The target is the response regulator of the C4-dicarboxylate transport system from Burkholderiaceae, and the sequence shown may be one domain of it.

Target sequence: MPPLRERREDIVALFEHFMLVAAVRYQRPAPILSELQRQALMQRAWPGNVRELRNAADRLVLGVPEGGTRADALDDSTPLKERMEHYERAVIADTLARTGGAVSQAADLLQVGKATLYDKIKRYGL

Starting binder, a 64-residue minibinder: GPPLSAENRRILREFEALYARVAPKLSPHERRFFRRALRFIRDSGDPRKALNILRQFLRRYEAQ

In silico complex, binder last:
């Protein structure tokens, strides 16, 4: 089975399936993903592949934040600033994971200044 | 899978009626999600619980 990064169009449907499984397991409503949330899912690298995707769906349904904060439902009613920050945090976290925590390499990949990236890492609790 | 019980068929019909009232308010993606959810419910080991969860979700849209 190819890695999720090579079948990005399948990620959202598979994640939604895992959300439905989790909703039944934990007896909680399955959220409907916003466009922003769908884009964030497709942009992640998913190094743990299907297992990581399943765990993320479980955490979303349970309301457990992935970064040590409570998971917030992001949708079209969320203020613009908050939506952009959520996406930015996800991209930075993914890039840091891909570079093994190497901030200098992540800054190069993101095409931002190293100091700027370091400030965002602190700001977002990464 | 096995045929649905009479109670589960009744619950499914109630869900479909609610969905029909709400569907004009749903985006194309939301409609696809609920169609997949219906298929998932039919294959579920506990379809009543799954239907009740989805029905609660659809009722939020009914109030809009």

Everything below, the structures as well as the verdicts on binding, was computed from predicted complexes, and nothing was measured in a laboratory.

The first round made a single mutation, F34M, on helix 2 of the binder. In the parent, F34 rested against I32, a loop residue of the target. Swapping the aromatic ring for methionine's flexible, still hydrophobic chain was predicted to leave the stability of the complex about unchanged, so the parent stayed as it was. M34 kept only slight contact with the target's I32. Since both side chains are hydrophobic, the exchange may simply have cost little at this spot.

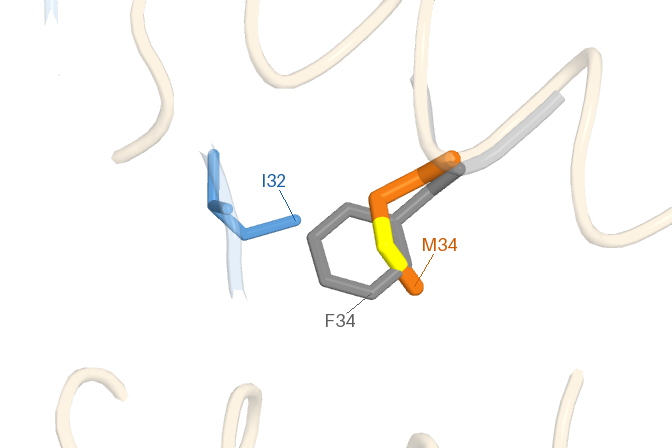
F34M on the binder, with the old side chain in gray, the new one in orange and the target's I32 in blue. Each close-up shows one of several predicted models, with close polar atoms joined by dashes; the description keeps to bonds found in a majority of the models.

The second round combined three helix 2 mutations: F33Y, F34V and F40L. In the parent, F33 lay against the target's E16, L20 and I32, F34 touched I32, and F40 filled a patch formed by H17, L20, V21 and V24. Together the mutations were predicted to destabilize the complex, and the parent was kept. The model did not settle on a trustworthy placement for the variant, so its new contacts cannot be read. One possible reason is that the set trimmed two large aromatic side chains and added a polar hydroxyl to a third, all on a greasy surface. Which of the three did the harm is unknown.

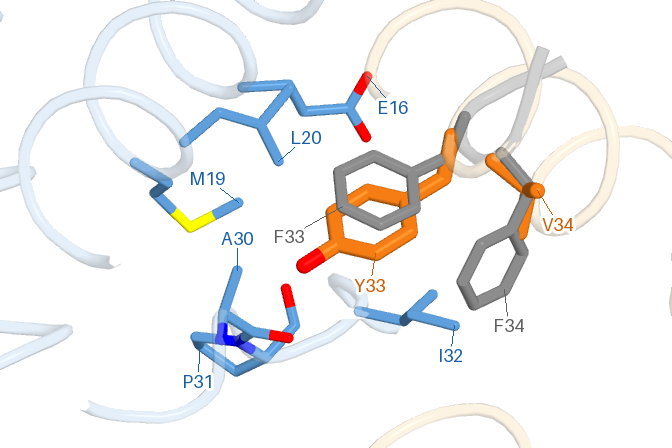
F33Y and F34V on the binder, shown with the target's E16, M19, L20, A30, P31 and I32.

Next came I53A, on helix 3. The parent's isoleucine sat against A23 and Q27 of the target. Cutting it back to alanine was predicted to stabilize the complex, and I53A became part of the new parent. A53 still touched the target's A23, and its backbone now formed a hydrogen bond with the backbone of the target's A30. Elsewhere, the binder's R36 gained contact with the target's A13 and L54 with L20, while F34 and Y61 both let go of I32. A smaller side chain probably allowed the two backbones to come close enough to bond, which would be worth more than the lost bulk.

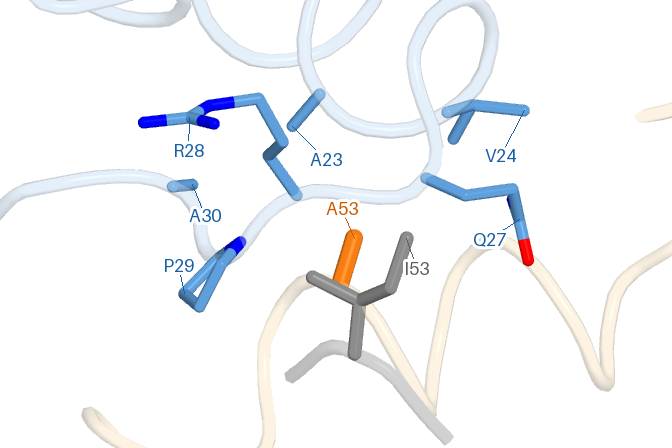
I53A on the binder, shown with the target's A23, V24, Q27, R28, P29 and A30.

The following round brought R31Q and D43E on helix 2 together with Y61I on helix 3. None of the three old residues had a lasting contact with the target in the parent. The trio was predicted to stabilize the complex, and all three mutations were carried forward. The new residues did not touch the target steadily either, but the binder shifted in its site. The backbone bond to the target's A30 passed from A53 to A50, S44 met V24, and L54 moved from L20 to A30, while A53 lost its contact with A23. The contacts do not explain how three residues away from the target brought this about, and the gain cannot be assigned to any one of them.

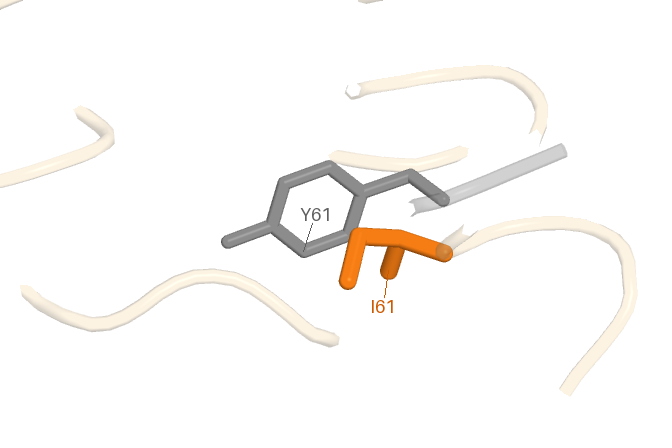
Y61I on the binder, where no residue of the target is close enough to be drawn.

A50L and Q56L, both on helix 3, were then made together. In the parent, A50 touched the target's A23 and held the backbone hydrogen bond with A30, while Q56 only grazed G67 and T69. The pair was predicted to destabilize the complex strongly, so the parent did not change. L50 did find more hydrophobic surface, reaching L20, A23 and V24, and F33 picked up I32. But the backbone bond with A30 was gone, as were the contacts of S44 with V24 and of L54 with A30 and I32. Leucine's extra bulk may have forced the helix away from the target, although Q56L could have contributed.

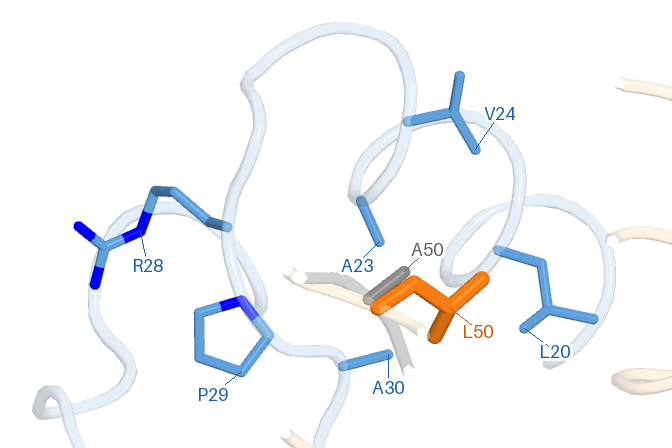
A50L on the binder, shown with the target's L20, A23, V24, R28, P29 and A30.

Another helix 3 set followed: N52L, L54A and R60Y. Of the old residues, only L54 had a firm place at the interface, against the target's A30 and I32; N52 and R60 made no steady contact. This combination was predicted to destabilize the complex by a wide margin and was dropped. No reliable placement emerged, so the fate of each contact is unknown. Alanine offers less hydrophobic surface than leucine, which may be part of the reason, but the other two mutations cannot be cleared.

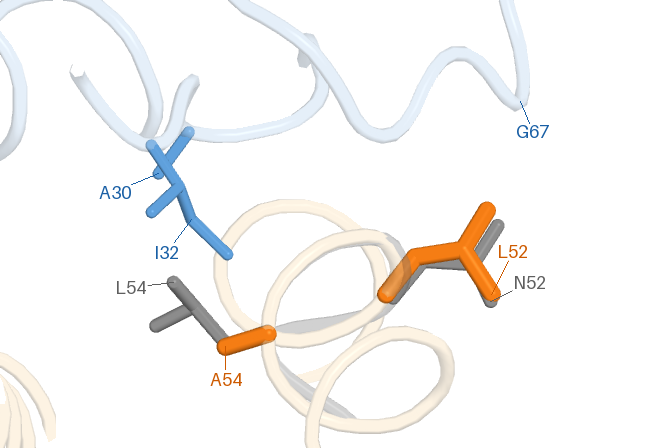
L54A and N52L on the binder, shown with the target's A30, I32 and G67.

The next round isolated one position at the start of helix 3 with K49R. The parent's lysine lay along the target's Q27 and R28 and formed a salt bridge with E66. Arginine was predicted to destabilize the complex, and lysine was retained. R49 kept its contact with Q27 but lost both R28 and the salt bridge. Because arginine carries the same positive charge, charge alone evidently did not secure the contact; the larger side chain perhaps fitted less well.

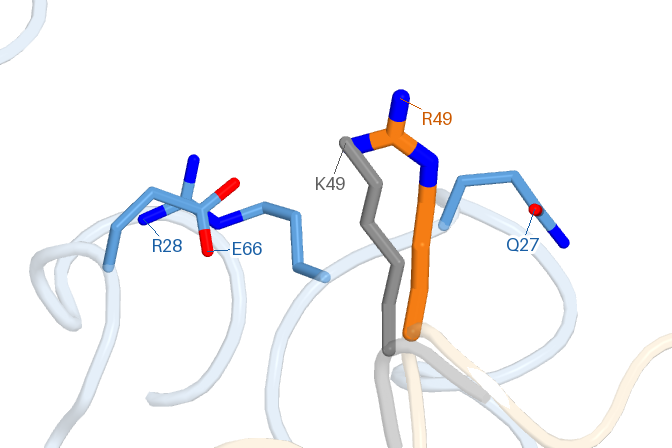
K49R on the binder, shown with the target's Q27, R28 and E66.

A37V, K49Y and A53F were made in one step. Before it, A37 on helix 2 touched the target's L20, K49 had the contacts just described, and A53 made only light contact around P29, A30, I32 and G68. The combined change was predicted to destabilize the complex, leaving the parent in place. V37 held on to L20, Y49 kept only Q27, and F53 pressed against P29 and A30. The binder shifted, and although H29 gained a hydrogen bond to the target's R38, the bond between A50 and A30 disappeared, along with the contacts of S44 with V24 and L54 with A30. The large ring at position 53 may have disturbed the close approach of helix 3, but the loss of lysine's charge is just as plausible a cause.

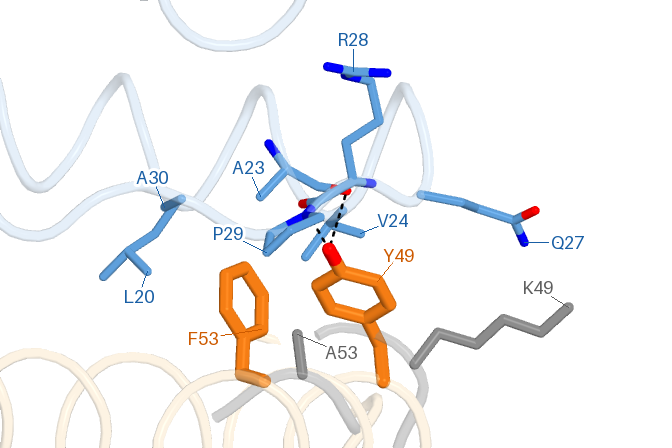
A53F and K49Y on the binder, shown with the target's L20, A23, V24, Q27, R28, P29 and A30.

Three more helix 3 mutations, K49A, F57L and E62A, were tried together. K49 still held Q27, R28 and E66 of the target, F57 covered I32, and E62 had no steady partner. The set was predicted to destabilize the complex greatly, and the parent went on unchanged. A49 touched only V24, while L57 kept its hold on I32. The pose moved, and again the A50 backbone bond, the S44 contact and the reach of L54 to A30 were lost. Removing lysine's charge, and with it the salt bridge to E66, is one likely contributor among the three.

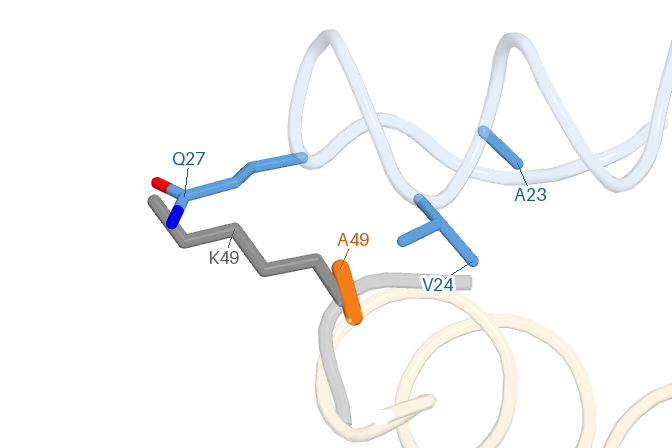
K49A on the binder, shown with the target's A23, V24 and Q27.

The tenth round returned to helix 2 with F33W alone. In the parent, F33 sat between the target's E16 and L20. Tryptophan was predicted to destabilize the complex severely, so phenylalanine stayed. The model gave no dependable position for the variant. Tryptophan is aromatic too, but larger, and the space beside E16 and L20 may not have room for it.

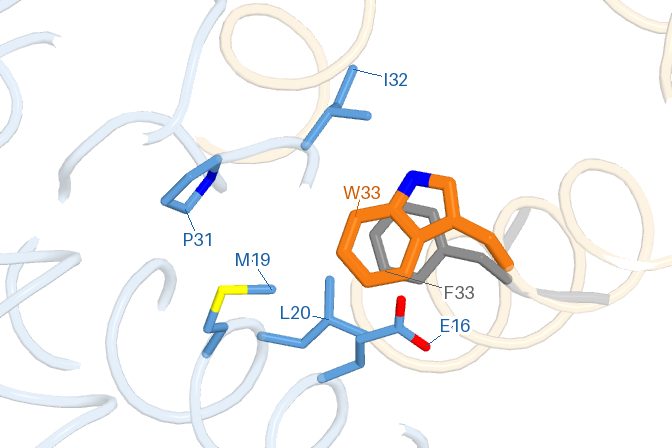
F33W on the binder, shown with the target's E16, M19, L20, P31 and I32.

The same position was then given a smaller, non-aromatic side chain, F33I, in place of the ring touching the target's E16 and L20. This too was predicted to be strongly destabilizing, and F33 was kept once more. The placement was again unreliable. Isoleucine is hydrophobic, so greasiness by itself did not seem to be enough; the size and flatness of the phenylalanine ring probably matter here.

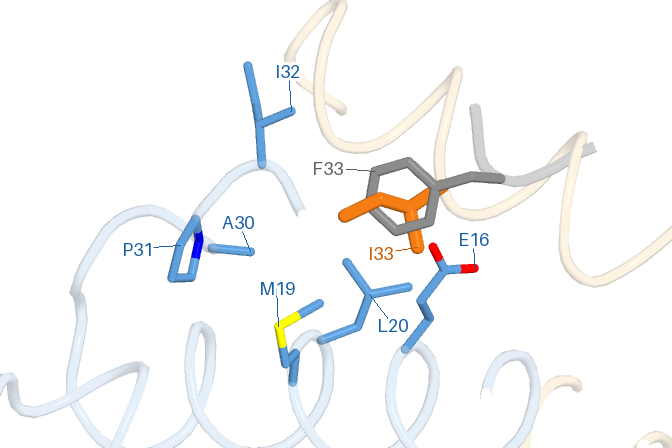
F33I on the binder, shown with the target's E16, M19, L20, A30, P31 and I32.

Q56L and F57V came next, side by side on helix 3. Q56 had brushed the target's G67 and T69, and F57 had rested on I32. The double mutant was predicted to destabilize the complex and was not adopted. V57 stayed on I32, and L56 made only a faint contact with P29. As the pose moved, A53 recovered its contact with A23 and its backbone bond with A30, and K49 made a hydrogen bond to Q27 through its own backbone. In exchange, A50 lost its bond with A30, S44 lost V24 and L54 lost A30. The bond from A53 was therefore not sufficient to rescue a variant, and the contacts do not show which mutation was at fault.

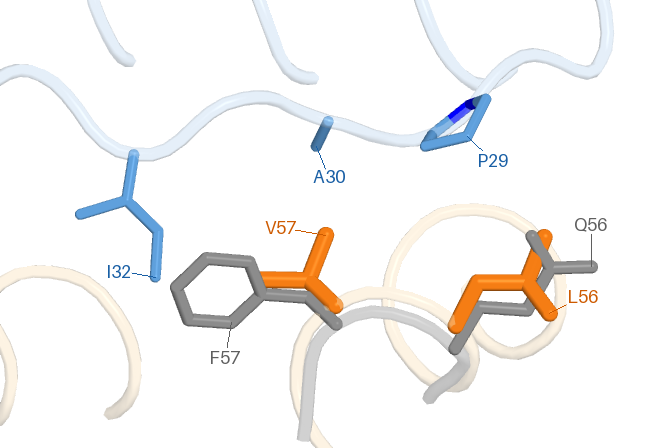
F57V and Q56L on the binder, shown with the target's P29, A30 and I32.

K49L tested position 49 by itself again, against a parent lysine that touched Q27 and R28 and was paired with the target's E66. Leucine was predicted to destabilize the complex by a large amount, so K49 remained. L49 still met Q27, but the salt bridge vanished, and the shift in pose cost S44 its contact with V24 and L54 its contact with A30. Leucine has no charge to offer E66, which is the simplest explanation.

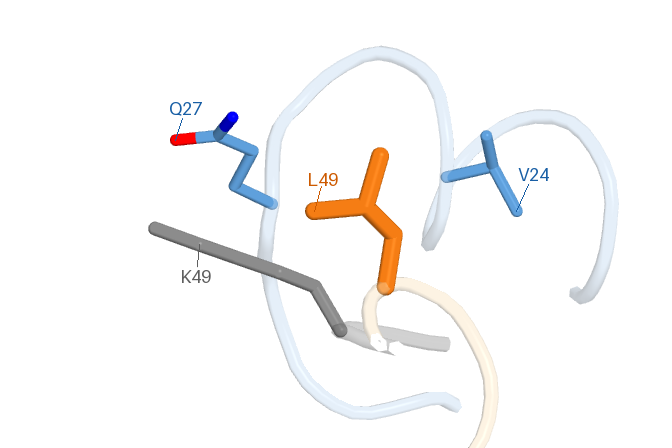
K49L on the binder, shown with the target's V24 and Q27.

R60E reversed a charge near the end of helix 3, at a residue with no steady contact to the target. It was predicted to destabilize the complex strongly and was rejected. No trustworthy pose came out of it. The parent's contacts do not account for so large an effect; the switch from positive to negative charge may act over a distance or within the binder itself.

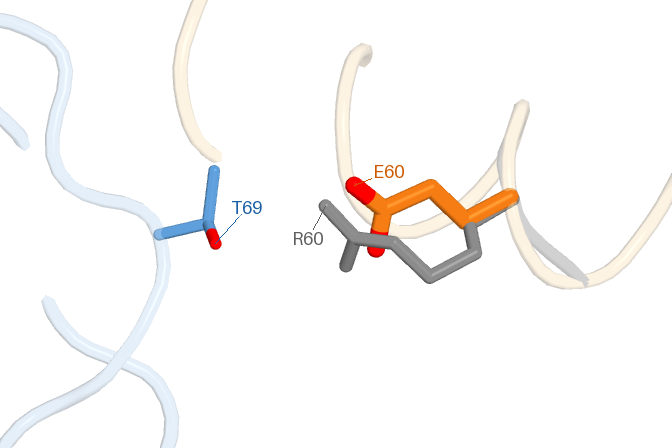
R60E on the binder, shown with the target's T69.

The next pair joined the two helices: A37F on helix 2 and F57H on helix 3. A37 had lain against the target's L20, and F57 against I32. Together they were predicted to be heavily destabilizing, and the parent stood. With no credible placement, the new contacts are unknown. A bulky ring replacing a tiny side chain could crowd L20, and the more polar histidine suits I32 less well than phenylalanine, but the two effects cannot be separated.

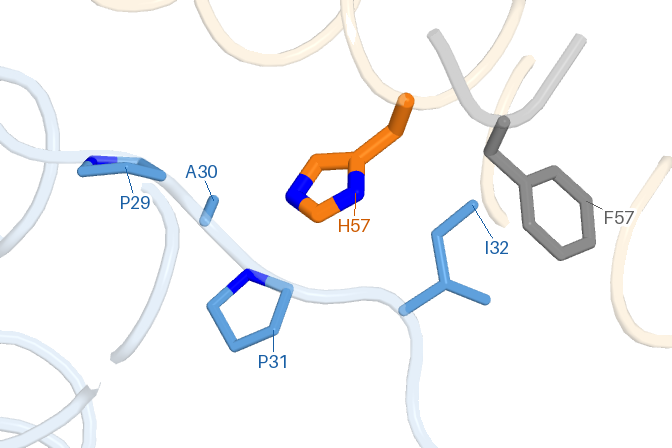
F57H on the binder, shown with the target's P29, A30, P31 and I32.

F33W reappeared, this time with K49Y and R60T. The parent had F33 on E16 and L20, K49 on Q27 and R28 with its salt bridge to E66, and R60 free of steady contact. The triple mutant was predicted to destabilize the complex greatly, and none of it was kept. Its placement was uncertain as well. F33W had been just as harmful alone, so it may account for much of the result, with the loss of positive charge at 49 and 60 possibly adding to it.

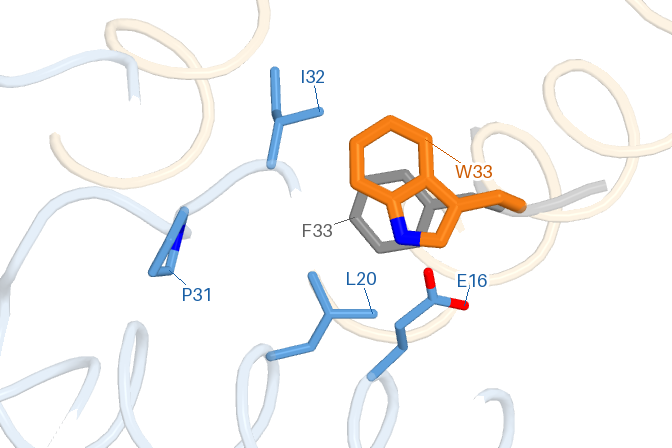
F33W on the binder, shown with the target's E16, L20, P31 and I32.

L54V and F57G then trimmed two neighboring hydrophobic residues of helix 3. L54 had touched the target's A30 and I32, and F57 had touched I32. The pair was predicted to stabilize the complex, and both mutations entered the parent. V54 now only skimmed L20, and G57 only skimmed I32. The binder resettled: E30 took up contact with I32, and A53 regained both A23 and its backbone bond with A30, while A50 gave up its own bond there and S44 left V24. Less bulk on helix 3 may have allowed this arrangement, but the contacts alone do not fully explain the gain, and the two mutations were never separated.

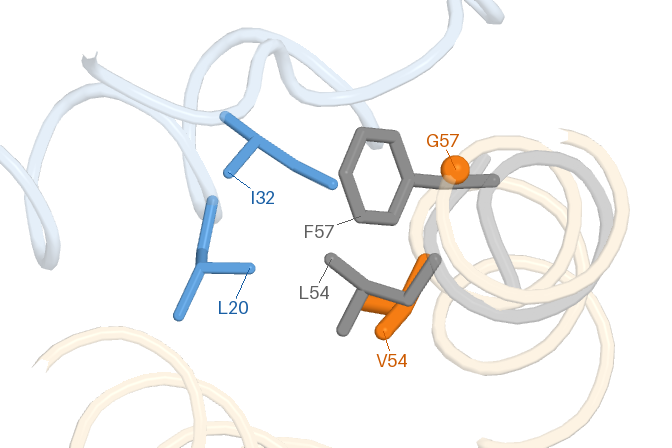
L54V and F57G on the binder, shown with the target's L20 and I32.

G45P, in the loop before helix 3, was paired with K49A. G45 had no steady contact, and in this new parent K49 only lightly touched the target's V24 and Q27, its salt bridge with E66 no longer present. The pair was predicted to leave stability about the same, and the parent was retained. P45 made no steady contact, and A49 kept a faint touch on V24. With the salt bridge already gone, lysine probably had little left to lose, though two small opposing effects could also have canceled out.

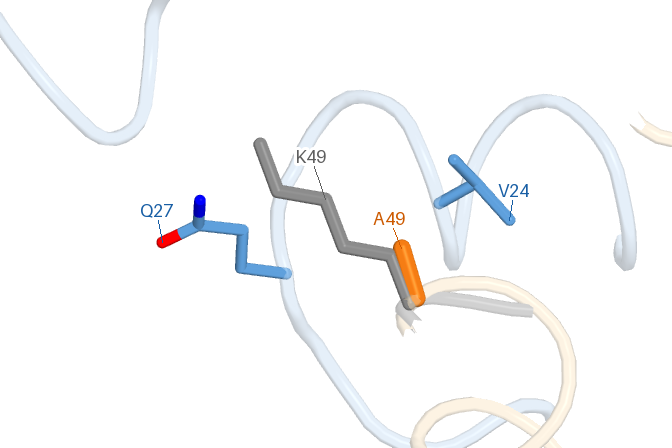
K49A on the binder, shown with the target's V24 and Q27.

The best design was therefore the parent of that round, carrying R31Q, D43E, I53A, L54V, F57G and Y61I. It is predicted to be far more stable in complex with the target than the starting binder.

Final binder: GPPLSAENRRILREFEALYARVAPKLSPHEQRFFRRALRFIRESGDPRKALNAVRQGLRRIEAQ

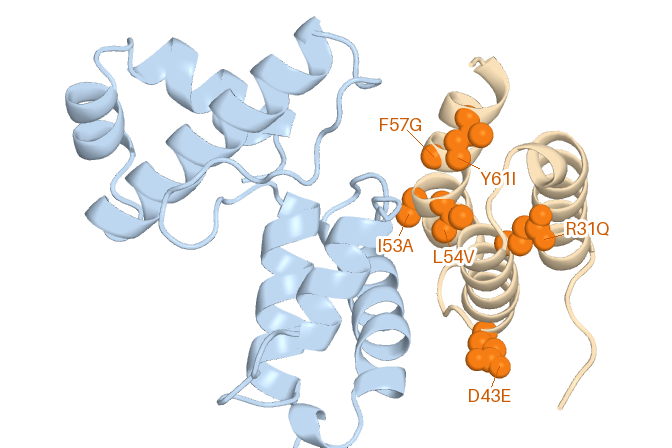
The whole final complex, with the target in pale blue, the binder in pale orange and the side chains that differ from the start as orange spheres.

In the final model, helix 2 carries most of the interface. F33 lies on the target's E16 and L20, F34 on I32, and F40 on L20, V21 and V24, with A37 tucked against L20. Around them, R36 forms a salt bridge with the target's E16 and touches A13, H29 bonds to E16 and lies on R38, and E30 meets I32. On helix 3, A53 touches A23 and shares a backbone hydrogen bond with A30, Q56 rests on P29, and I61 reaches I32.

The predictions favor keeping phenylalanine at position 33 above all: tryptophan and isoleucine each failed alone, and tyrosine failed in company. Position 34 appears more tolerant, since methionine changed little, but it still calls for a hydrophobic side chain. Phenylalanine at 40 and alanine at 37 are sensible to keep, although their replacements were tested only in combinations. H29, E30 and R36 were never varied, so their importance is inferred from contacts alone.

Helix 3 seems to want small side chains where it nears the target's A23 and A30. Alanine at 53 has the clearest support, because I53A helped by itself. Leucine at 50 and phenylalanine at 53 belonged to failed sets and are best avoided, as is leucine at 56. Valine at 54 and glycine at 57 helped as a pair, which does not show that either would help alone.

Charge deserves care too. Lysine at 49 mattered while it faced the target's E66, but its value faded once the pose changed. A negative charge at 60 is best avoided, even though no contact explains why. The broader lesson is that added greasy surface did not reliably pay here: the predictions favor well-fitted aromatic residues on helix 2 and a slim helix 3 that can bring its backbone close to the target.